# Reading a Phosphatase Surface Through Its Binder

The target is a phosphorylated carbohydrates phosphatase from Eubacteriales, and the chain used here may be only one domain of it.

Target sequence: MNTTHKLHIFDMDGTILDSMPMWSTIASDYLDSYDIPHDDDVNKLIEAYTLENAAKYFIELGLDKAIDDIIKDIYDFSFNKYKNEIPAKPDMAELLKKLHETGETIILLSASPVQCAVAAFKRLNILEYFDKLFSCQDFETDKTVPETFINVAASLGFKPEDAIVYEDALYSIRSAKAAGCKTVAIYDDFARNEWDEILKTADEIFITPDKHKNITKM

The site combines several surfaces. A strand from Glu204 to Ile207 offers mostly nonpolar side chains and an exposed backbone. Beside it lie a helix carrying Glu94, Leu95, Lys97 and Lys98, and another carrying Trp195, Asp196, Leu199 and Lys200. Greasy patches therefore sit next to charges of both signs.

The binder is a 68-residue minibinder with three strands and two helices.

Starting sequence: MKFRVFFLKYKKKNSDSEEYSESILIKPGNPKYGFEDFLLPKIFEDYEVEYEAKDMTEEEVLELIKKV

Predicted structure:
């Protein structure tokens, strides 16, 4: 009976994978690969742009490519990073292993494509811990609305109150909480400006610091 | 608001490794929470766990996070 087991819903970027550094420099890295001069702050400048508007900006900087080709290039660039380079966040692989050993249900719910998750999780030897992988790109809704969490849980036979959501982003934590899920916030430095609100919103916080820091001696 | 903070040091019971993991579990609200009141403690059943508990203000927790 699924009602005696918990459902564990994991985000990918900033939660399982230390992928936010790649996203924070992707524009400058991409432009550099084509020798296109740019401002030092290009990644921050386009942070709020749609991918289409970012592509238009790159063309204005001198990139001689069609918008659709630039969009594809960015996808291929990020996919290659998931496949070959992006590490798991500290201790997250071990956490997933322990949860898998309990026999409880573990799923991914990511804004990123499933193909990126599969590539990264195969390399990191953690794919086998997941019962299902979901991408918001395959839905009509995303993690800004509580219904996404409710519907994903229901598709697996779970009520929201039996689901635990692991997330690094305030907007998703709010949606999961509004859905009736329990929420565990995972620290990611790229969300640092939201942490005062995350602390007041999440049910628990789990921090897996870099092993070179002496946090237990506080 | 107050936060119950657990500083964890843990090592798998059956492991030959001398390495241990360090984590911080934080729960807002009730300062009387024990380790067993957290959502994740069951994953530590197979671990030798040492912990220190501390109650912190929001400012203290945010300062702690900056050091991570």
């Amino acid at each position: 009976m699924n009602t005696t087991h918990k459902l564990h819903i994991f985000d990918m970027d900033g939660t399982i994978l230390d992928s936010m550094p790649m996203w924070s420099t992707i524009a400058s890295d991409y432009l550099d690969s084509y020798d296109i001069p740019h401002d030092d702050d290009v990644n921050k400048l386009i942070e709020a742009y749609t991918l289409e508007n970012a592509a238009k900006y790159f063309i204005e900087l001198g990139l001689d490519k069609a918008i659709d080709d630039i969009i594809k290039d960015i996808y291929d660039f990020s996919f290659n990073k998931y496949k070959n380079e992006i590490p798991a966040k500290p201790d997250m692989a071990e956490l997933l292993k322990k949860l898998h050993e309990t026999g409880e249900t573990i799923i991914l719910l990511s804004a990123s494509p499933v193909q990126c998750a599969v590539a990264a999780f195969k390399r990191l030897n953690i794919l086998e811990y997941f019962d299902k992988l979901f991408s918001c790109q395959d839905f009509e809704t995303d993690k800004t609305v509580p219904e996404t969490f409710i519907n994903v849980a229901a598709s697996l036979g779970f009520k929201p109150e039996d689901a635990i959501v692991y997330e690094d982003a305030l907007y998703s934590i709010r949606s999961a909480k509004a859905a009736g899920c329990k929420t565990v916030a995972i620290y990611d430095d790229f969300a640092r400006n939201e942490w005062d609100e995350i602390l007041k919103t999440a049910d628990e916080i789990f921090i897996t610091p870099d092993k070179h820091k002496n946090i237990t001696k506080m | 608001m107050k936060f119950r903070v657990f500083f964890l040091k843990y090592k798998k019971k059956n492991s030959d490794s001398e390495e241990y993991s360090e984590s911080i579990l934080i729960k807002p609200g009730n300062p009387k929470y024990g380790f067993e009141d957290f959502l994740l403690p069951k994953i530590f059943e197979d671990y030798e766990v040492e912990y220190e508990a501390k109650d912190m203000t929001e400012e203290e927790v945010l300062e702690l996070i900056k050091k991570v």

In the starting model, the binder's second strand pairs with the target strand through Ile24 and Ile26, while its helices cover the neighboring target helices. Structures and outcomes alike are computed, and no experiment stands behind any of them. Each variant below was compared with the parent sequence, the best design so far; a variant predicted to do better became the next parent, and any other was set aside.

## The paired strands

The first variant combined F7V and I26L. In the parent sequence, the binder's Phe7 packed against target Met218, while Ile26 paired with Ile205 through the backbone and also packed on it. The variant was predicted to be deleterious. Val7 rested on Ile215 and Thr216 instead, and Leu26 kept both contacts with Ile205. Elsewhere, Lys27 lost its salt bridge with Glu204, which may have contributed.

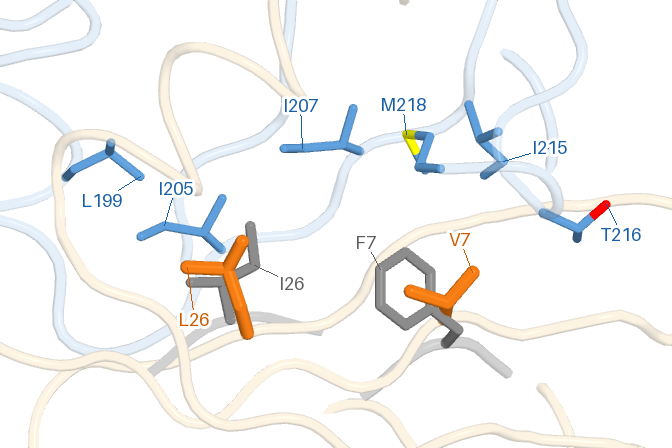
Close-up of F7V and I26L, with the old side chains gray, the new ones orange, and target residues including Ile205, Ile207 and Met218 blue. The close-ups each come from a single predicted structure, whose polar contacts are dashed; some don't hold up in repeat predictions, and the text doesn't count them.

The next variant joined F7R to K27A. Phe7 again started against Met218, and Lys27 held a salt bridge with Glu204. The pair was computed to be strongly unfavorable, and the model gave no dependable placement for the binder. One plausible reason is that alanine cannot replace lysine's charge opposite Glu204.

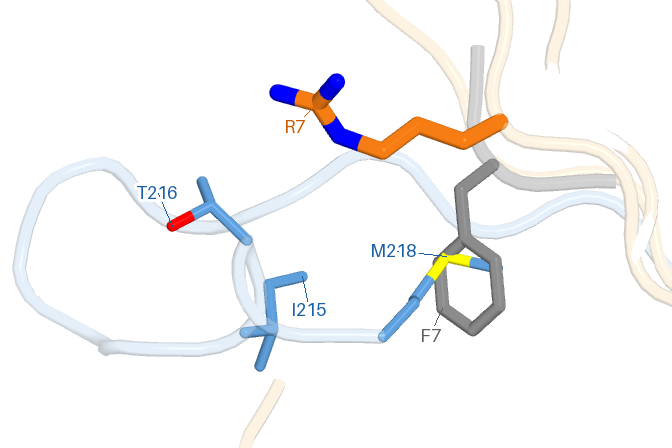
Close-up of F7R beside target residues Ile215, Thr216 and Met218.

E22K and K27D came together next. Glu22 only grazed the target, near Asp91, Thr208, Pro209, Ile215 and Thr216, whereas Lys27 formed the salt bridge with Glu204. This variant was expected to be a far weaker binder, and again no reliable pose emerged. An aspartate at position 27 would place negative charge near negative Glu204, a likely source of repulsion.

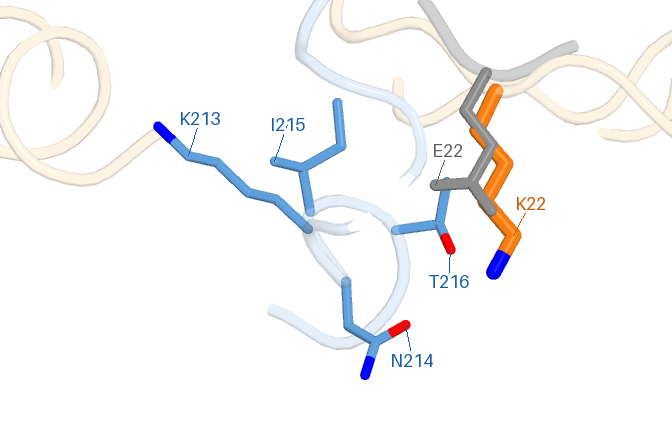
Close-up of E22K, laid onto the earlier design's pose, with target residues Lys213, Asn214, Ile215 and Thr216.

## The helices and the loop between strand and helix

I43L and L62N moved attention to the helices. Ile43 packed on target Leu95, Lys98 and Leu99; Leu62 packed on Trp195, Asp196 and Leu199. Together the changes were predicted to be beneficial, and both were carried into the new parent sequence. Leu43 now met Asp91, Glu94, Leu95 and Phe206, while Asn62 kept only Asp196. Binder Lys12 also gained a salt bridge with Glu94. Leucine's fit among nonpolar neighbors may have helped, but the two changes were never separated.

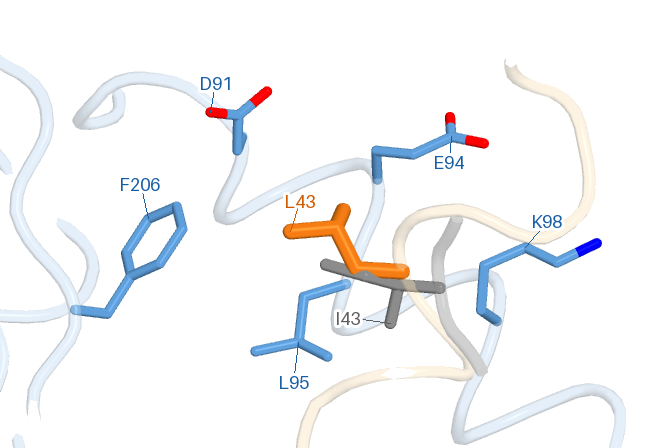
Close-up of I43L, with the old binder laid onto the new pose, beside target residues Asp91, Glu94, Leu95, Lys98 and Phe206.

F3Y and F38N followed. Phe3 packed on Leu199 and Phe38 on Glu204. The variant was computed to be unfavorable, even though Tyr3 and Asn38 touched the same residues as before. Contacts were lost further away, including a salt bridge between binder Glu45 and target Lys98. The contacts at the changed positions do not explain the result.

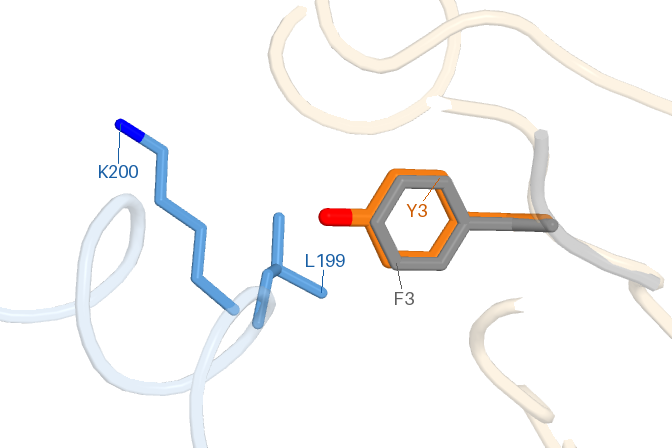
Close-up of F3Y with target residues Leu199 and Lys200.

In the next variant, L39I was paired with K42P. Leu39 packed on Ile164, Val184 and Glu204, and its backbone hydrogen-bonded to Glu204; Lys42 packed on Thr102. This variant was expected to be a stronger binder, so Ile39 and Pro42 joined the parent sequence. Ile39 preserved every listed contact of Leu39, and Pro42 came only marginally near Lys98. Nothing in these contacts accounts for the gain.

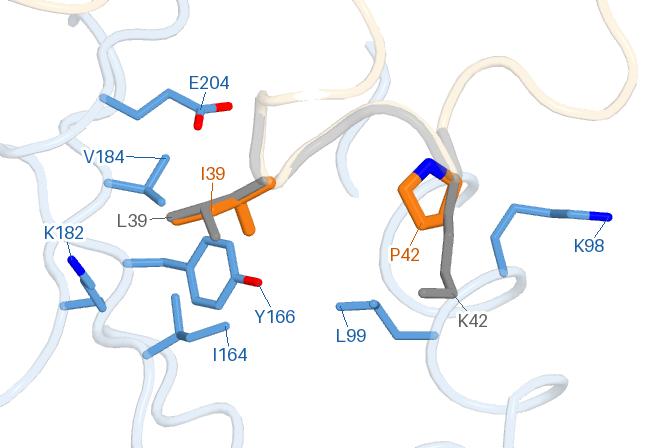
Close-up of L39I and K42P with target residues including Lys98, Ile164, Val184 and Glu204.

## Charged edges and the entry loop

K27D returned, this time with E58S. In the current parent sequence, Lys27 made only slight contact with Asp203 and Glu204, while Glu58 packed on Lys200 and formed a salt bridge with it. The prediction was strongly deleterious. Asp27 stayed near Asp203, Ser58 was left with a slight touch on Asp196, and the Lys200 salt bridge disappeared. Losing that charge pair probably hurt, and so might adding a negative charge beside Asp203.

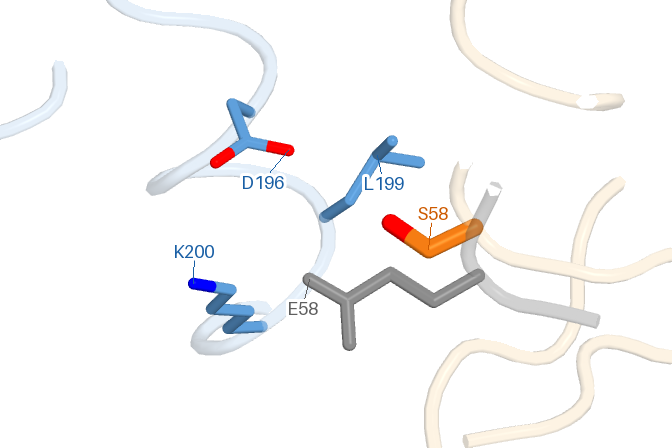
Close-up of E58S with target residues Asp196, Leu199 and Lys200.

I39T and N62F were tried next. Ile39 had its contacts with Ile164, Val184 and Glu204, and Asn62 packed on Asp196. The variant was computed to be strongly unfavorable. Thr39 held no steady contact with the target, whereas Phe62 still packed on Asp196. New hydrogen bonds from binder Ser23 to Asp91 and Thr208 did not make up the difference. Threonine is more polar than isoleucine, which may suit this nonpolar spot poorly.

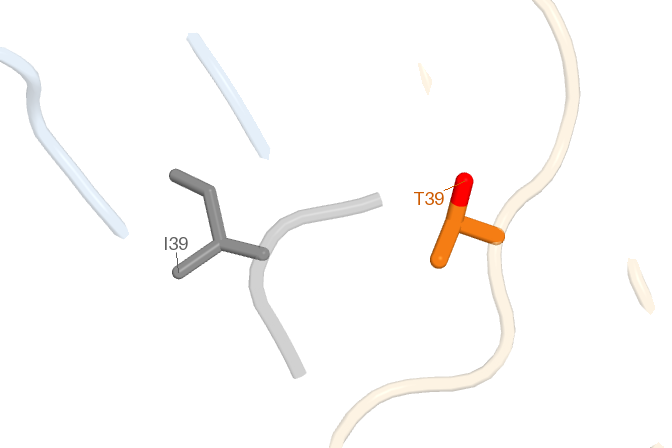
Close-up of I39T, with the old binder laid onto the new pose and no target residue close enough to be drawn.

F3V and E45S shared the following variant. Phe3 packed on Leu199, and Glu45 packed on Lys98 while forming a salt bridge with it. This one was expected to be a weaker binder. Val3 made no steady contact, and Ser45 barely reached Lys98. The smaller side chain at 3 and the missing charge at 45 are both reasonable suspects.

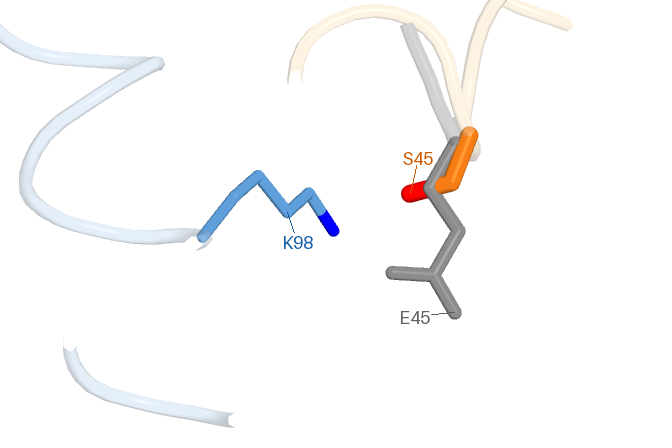
Close-up of E45S with target residue Lys98.

## The central strand and the facing helices

I26L came back with L43F. Ile26 paired with and packed on Ile205, and Leu43 touched Asp91, Glu94, Leu95 and Phe206. Together they were predicted to be strongly deleterious. Leu26 kept its pairing and even added Ile207, but Phe43 lost Phe206. The bulkier ring may fit less well there, though either change could be responsible.

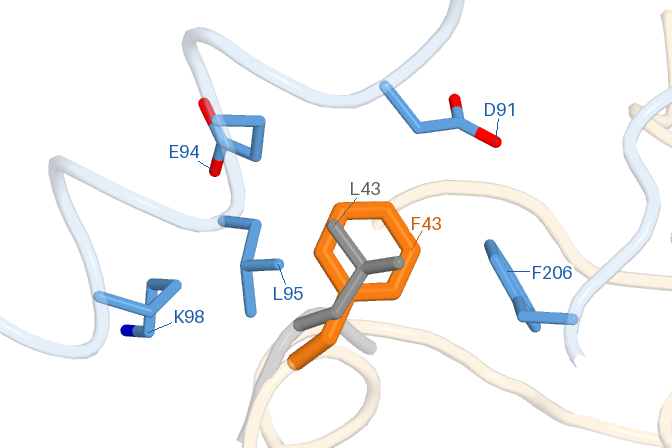
Close-up of L43F with target residues Asp91, Glu94, Leu95, Lys98 and Phe206.

K27F and P41S were then introduced. Lys27 brushed Asp203 and Glu204, and Pro41 had no steady contact. The variant was computed to be favorable, and both changes entered the parent sequence. Phe27 packed on Glu204, while Ser41 remained without contact. Nearby, Pro28 gained packing on Ile205 and Ile39 on Lys182. Phenylalanine's larger nonpolar surface is a likely contributor.

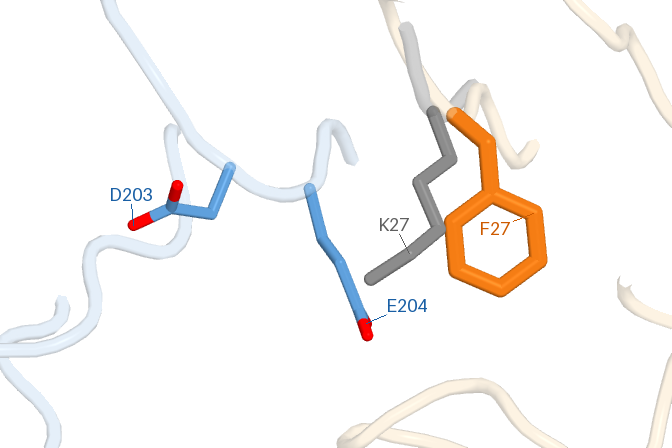
Close-up of K27F with target residues Asp203 and Glu204.

Y10F was combined with L64V. Tyr10 hydrogen-bonded to Asp91 and packed on it; Leu64 had no steady contact. The result was predicted to be deleterious. Phe10 merely skimmed Asp91, and Val64 still touched nothing steadily. Phenylalanine lacks tyrosine's hydroxyl group, which would explain the lost hydrogen bond.

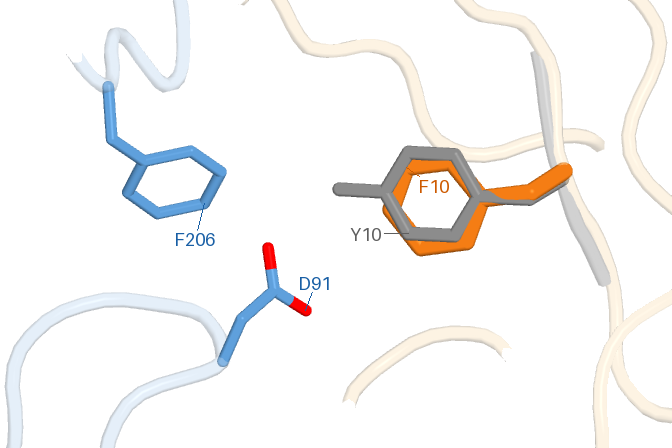
Close-up of Y10F with target residues Asp91 and Phe206.

Next came I26F with I65L. Ile26 had its backbone pairing and packing at Ile205, while Ile65 packed on Trp195 and Ile207 and made a backbone hydrogen bond to Arg192. This variant was expected to be a much weaker binder, and its placement could not be modelled with confidence. Phenylalanine's extra bulk in the paired strand may be to blame, but no contacts are available to test that.

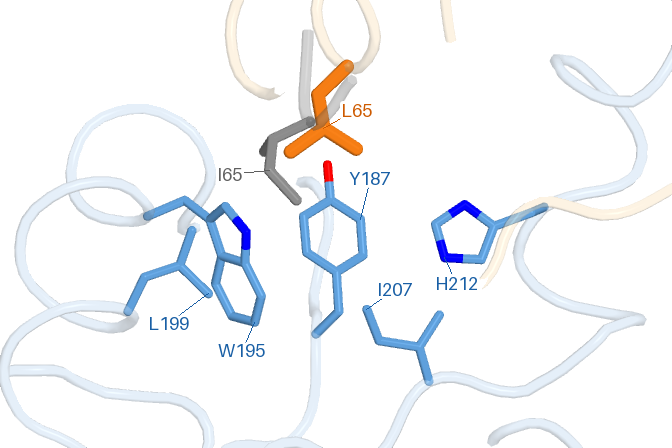
Close-up of I65L with target residues including Tyr187, Trp195, Leu199 and Ile207.

## Where the first helix meets the strands

S23L and L43N were made together. Ser23 packed on Phe206, and Leu43 on Asp91, Glu94, Leu95 and Phe206. The pair was computed to be strongly unfavorable. The binder shifted on the target: Leu23 reached Phe206 and Ile207, but Asn43 only brushed Lys98, Leu99 and Thr102. Tyr10 and Lys12 also lost their links to Asp91 and Glu94. Polar asparagine is probably a poor substitute for leucine here.

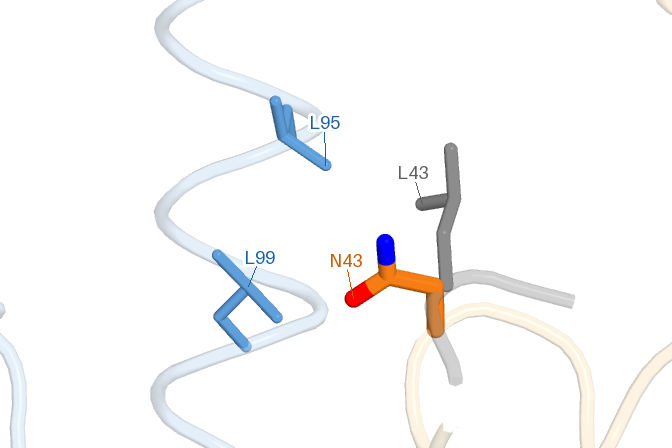
Close-up of L43N, with the old binder laid onto the new pose, beside target residues Leu95 and Leu99.

I26V was joined by D46N. Ile26 held Ile205 as before, and Asp46 formed a salt bridge with Lys98 despite lying close to like-charged Glu94. The variant was predicted to be strongly deleterious. Val26 kept the same contacts, but Asn46 had none that were steady, and Tyr10 and Lys12 again lost theirs. Removing the charge that paired with Lys98 offers a partial explanation.

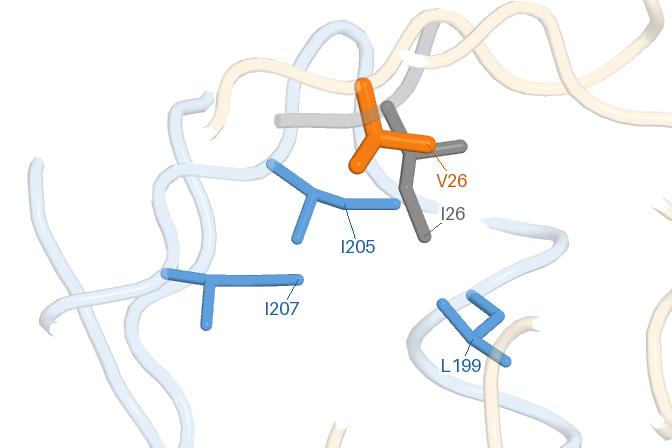
Close-up of I26V with target residues Leu199, Ile205 and Ile207.

Y10Q and E45Y formed the last variant. Tyr10 bonded to and packed on Asp91, and Glu45 packed on and salt-bridged Lys98. It was expected to be a weaker binder. Neither Gln10 nor Tyr45 kept steady contact, although Asp46 gained packing on Lys98. Loss of the Glu45 charge pair probably mattered.

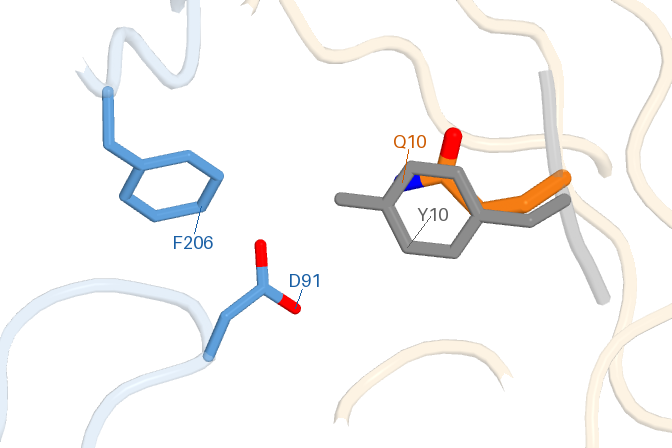
Close-up of Y10Q with target residues Asp91 and Phe206.

The overall best was therefore the parent sequence that carried I43L, L62N, L39I, K42P, K27F and P41S. It was predicted to be a far stronger binder than the starting design.

Final sequence: MKFRVFFLKYKKKNSDSEEYSESILIFPGNPKYGFEDFILSPLFEDYEVEYEAKDMTEEEVNELIKKV

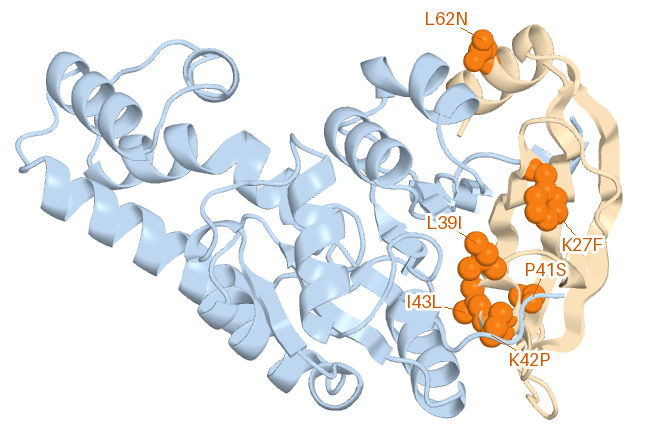
The whole final complex, with the target pale blue, the binder pale orange, and side chains that differ from the start shown as orange spheres.

## What this target wants from a binder

Every variant carried two changes, so these lessons describe patterns, not isolated effects. The predictions favor a nonpolar core around the target strand. Ile26 is best left alone: valine, leucine and phenylalanine all appeared in losing pairs, even where the contacts with Ile205 survived. Leucine is favored at 43 over phenylalanine or asparagine, and isoleucine at 39 over threonine. Phe27 is favored over lysine, while alanine and aspartate there came only with large predicted losses. Phe3 and Phe7 also look worth keeping.

Around that core, the predictions favor matched charge and polarity: Glu45 and Asp46 toward Lys98, Glu58 toward Lys200, and Tyr10 toward Asp91. Changes that removed these partners always fell in losing variants. Asn62, Pro42 and Ser41 arrived with gains, but their own contributions remain unclear. The main things to avoid are polar side chains at 39 and 43, acidic ones at 27, and the loss of charges that face an opposite charge on the target.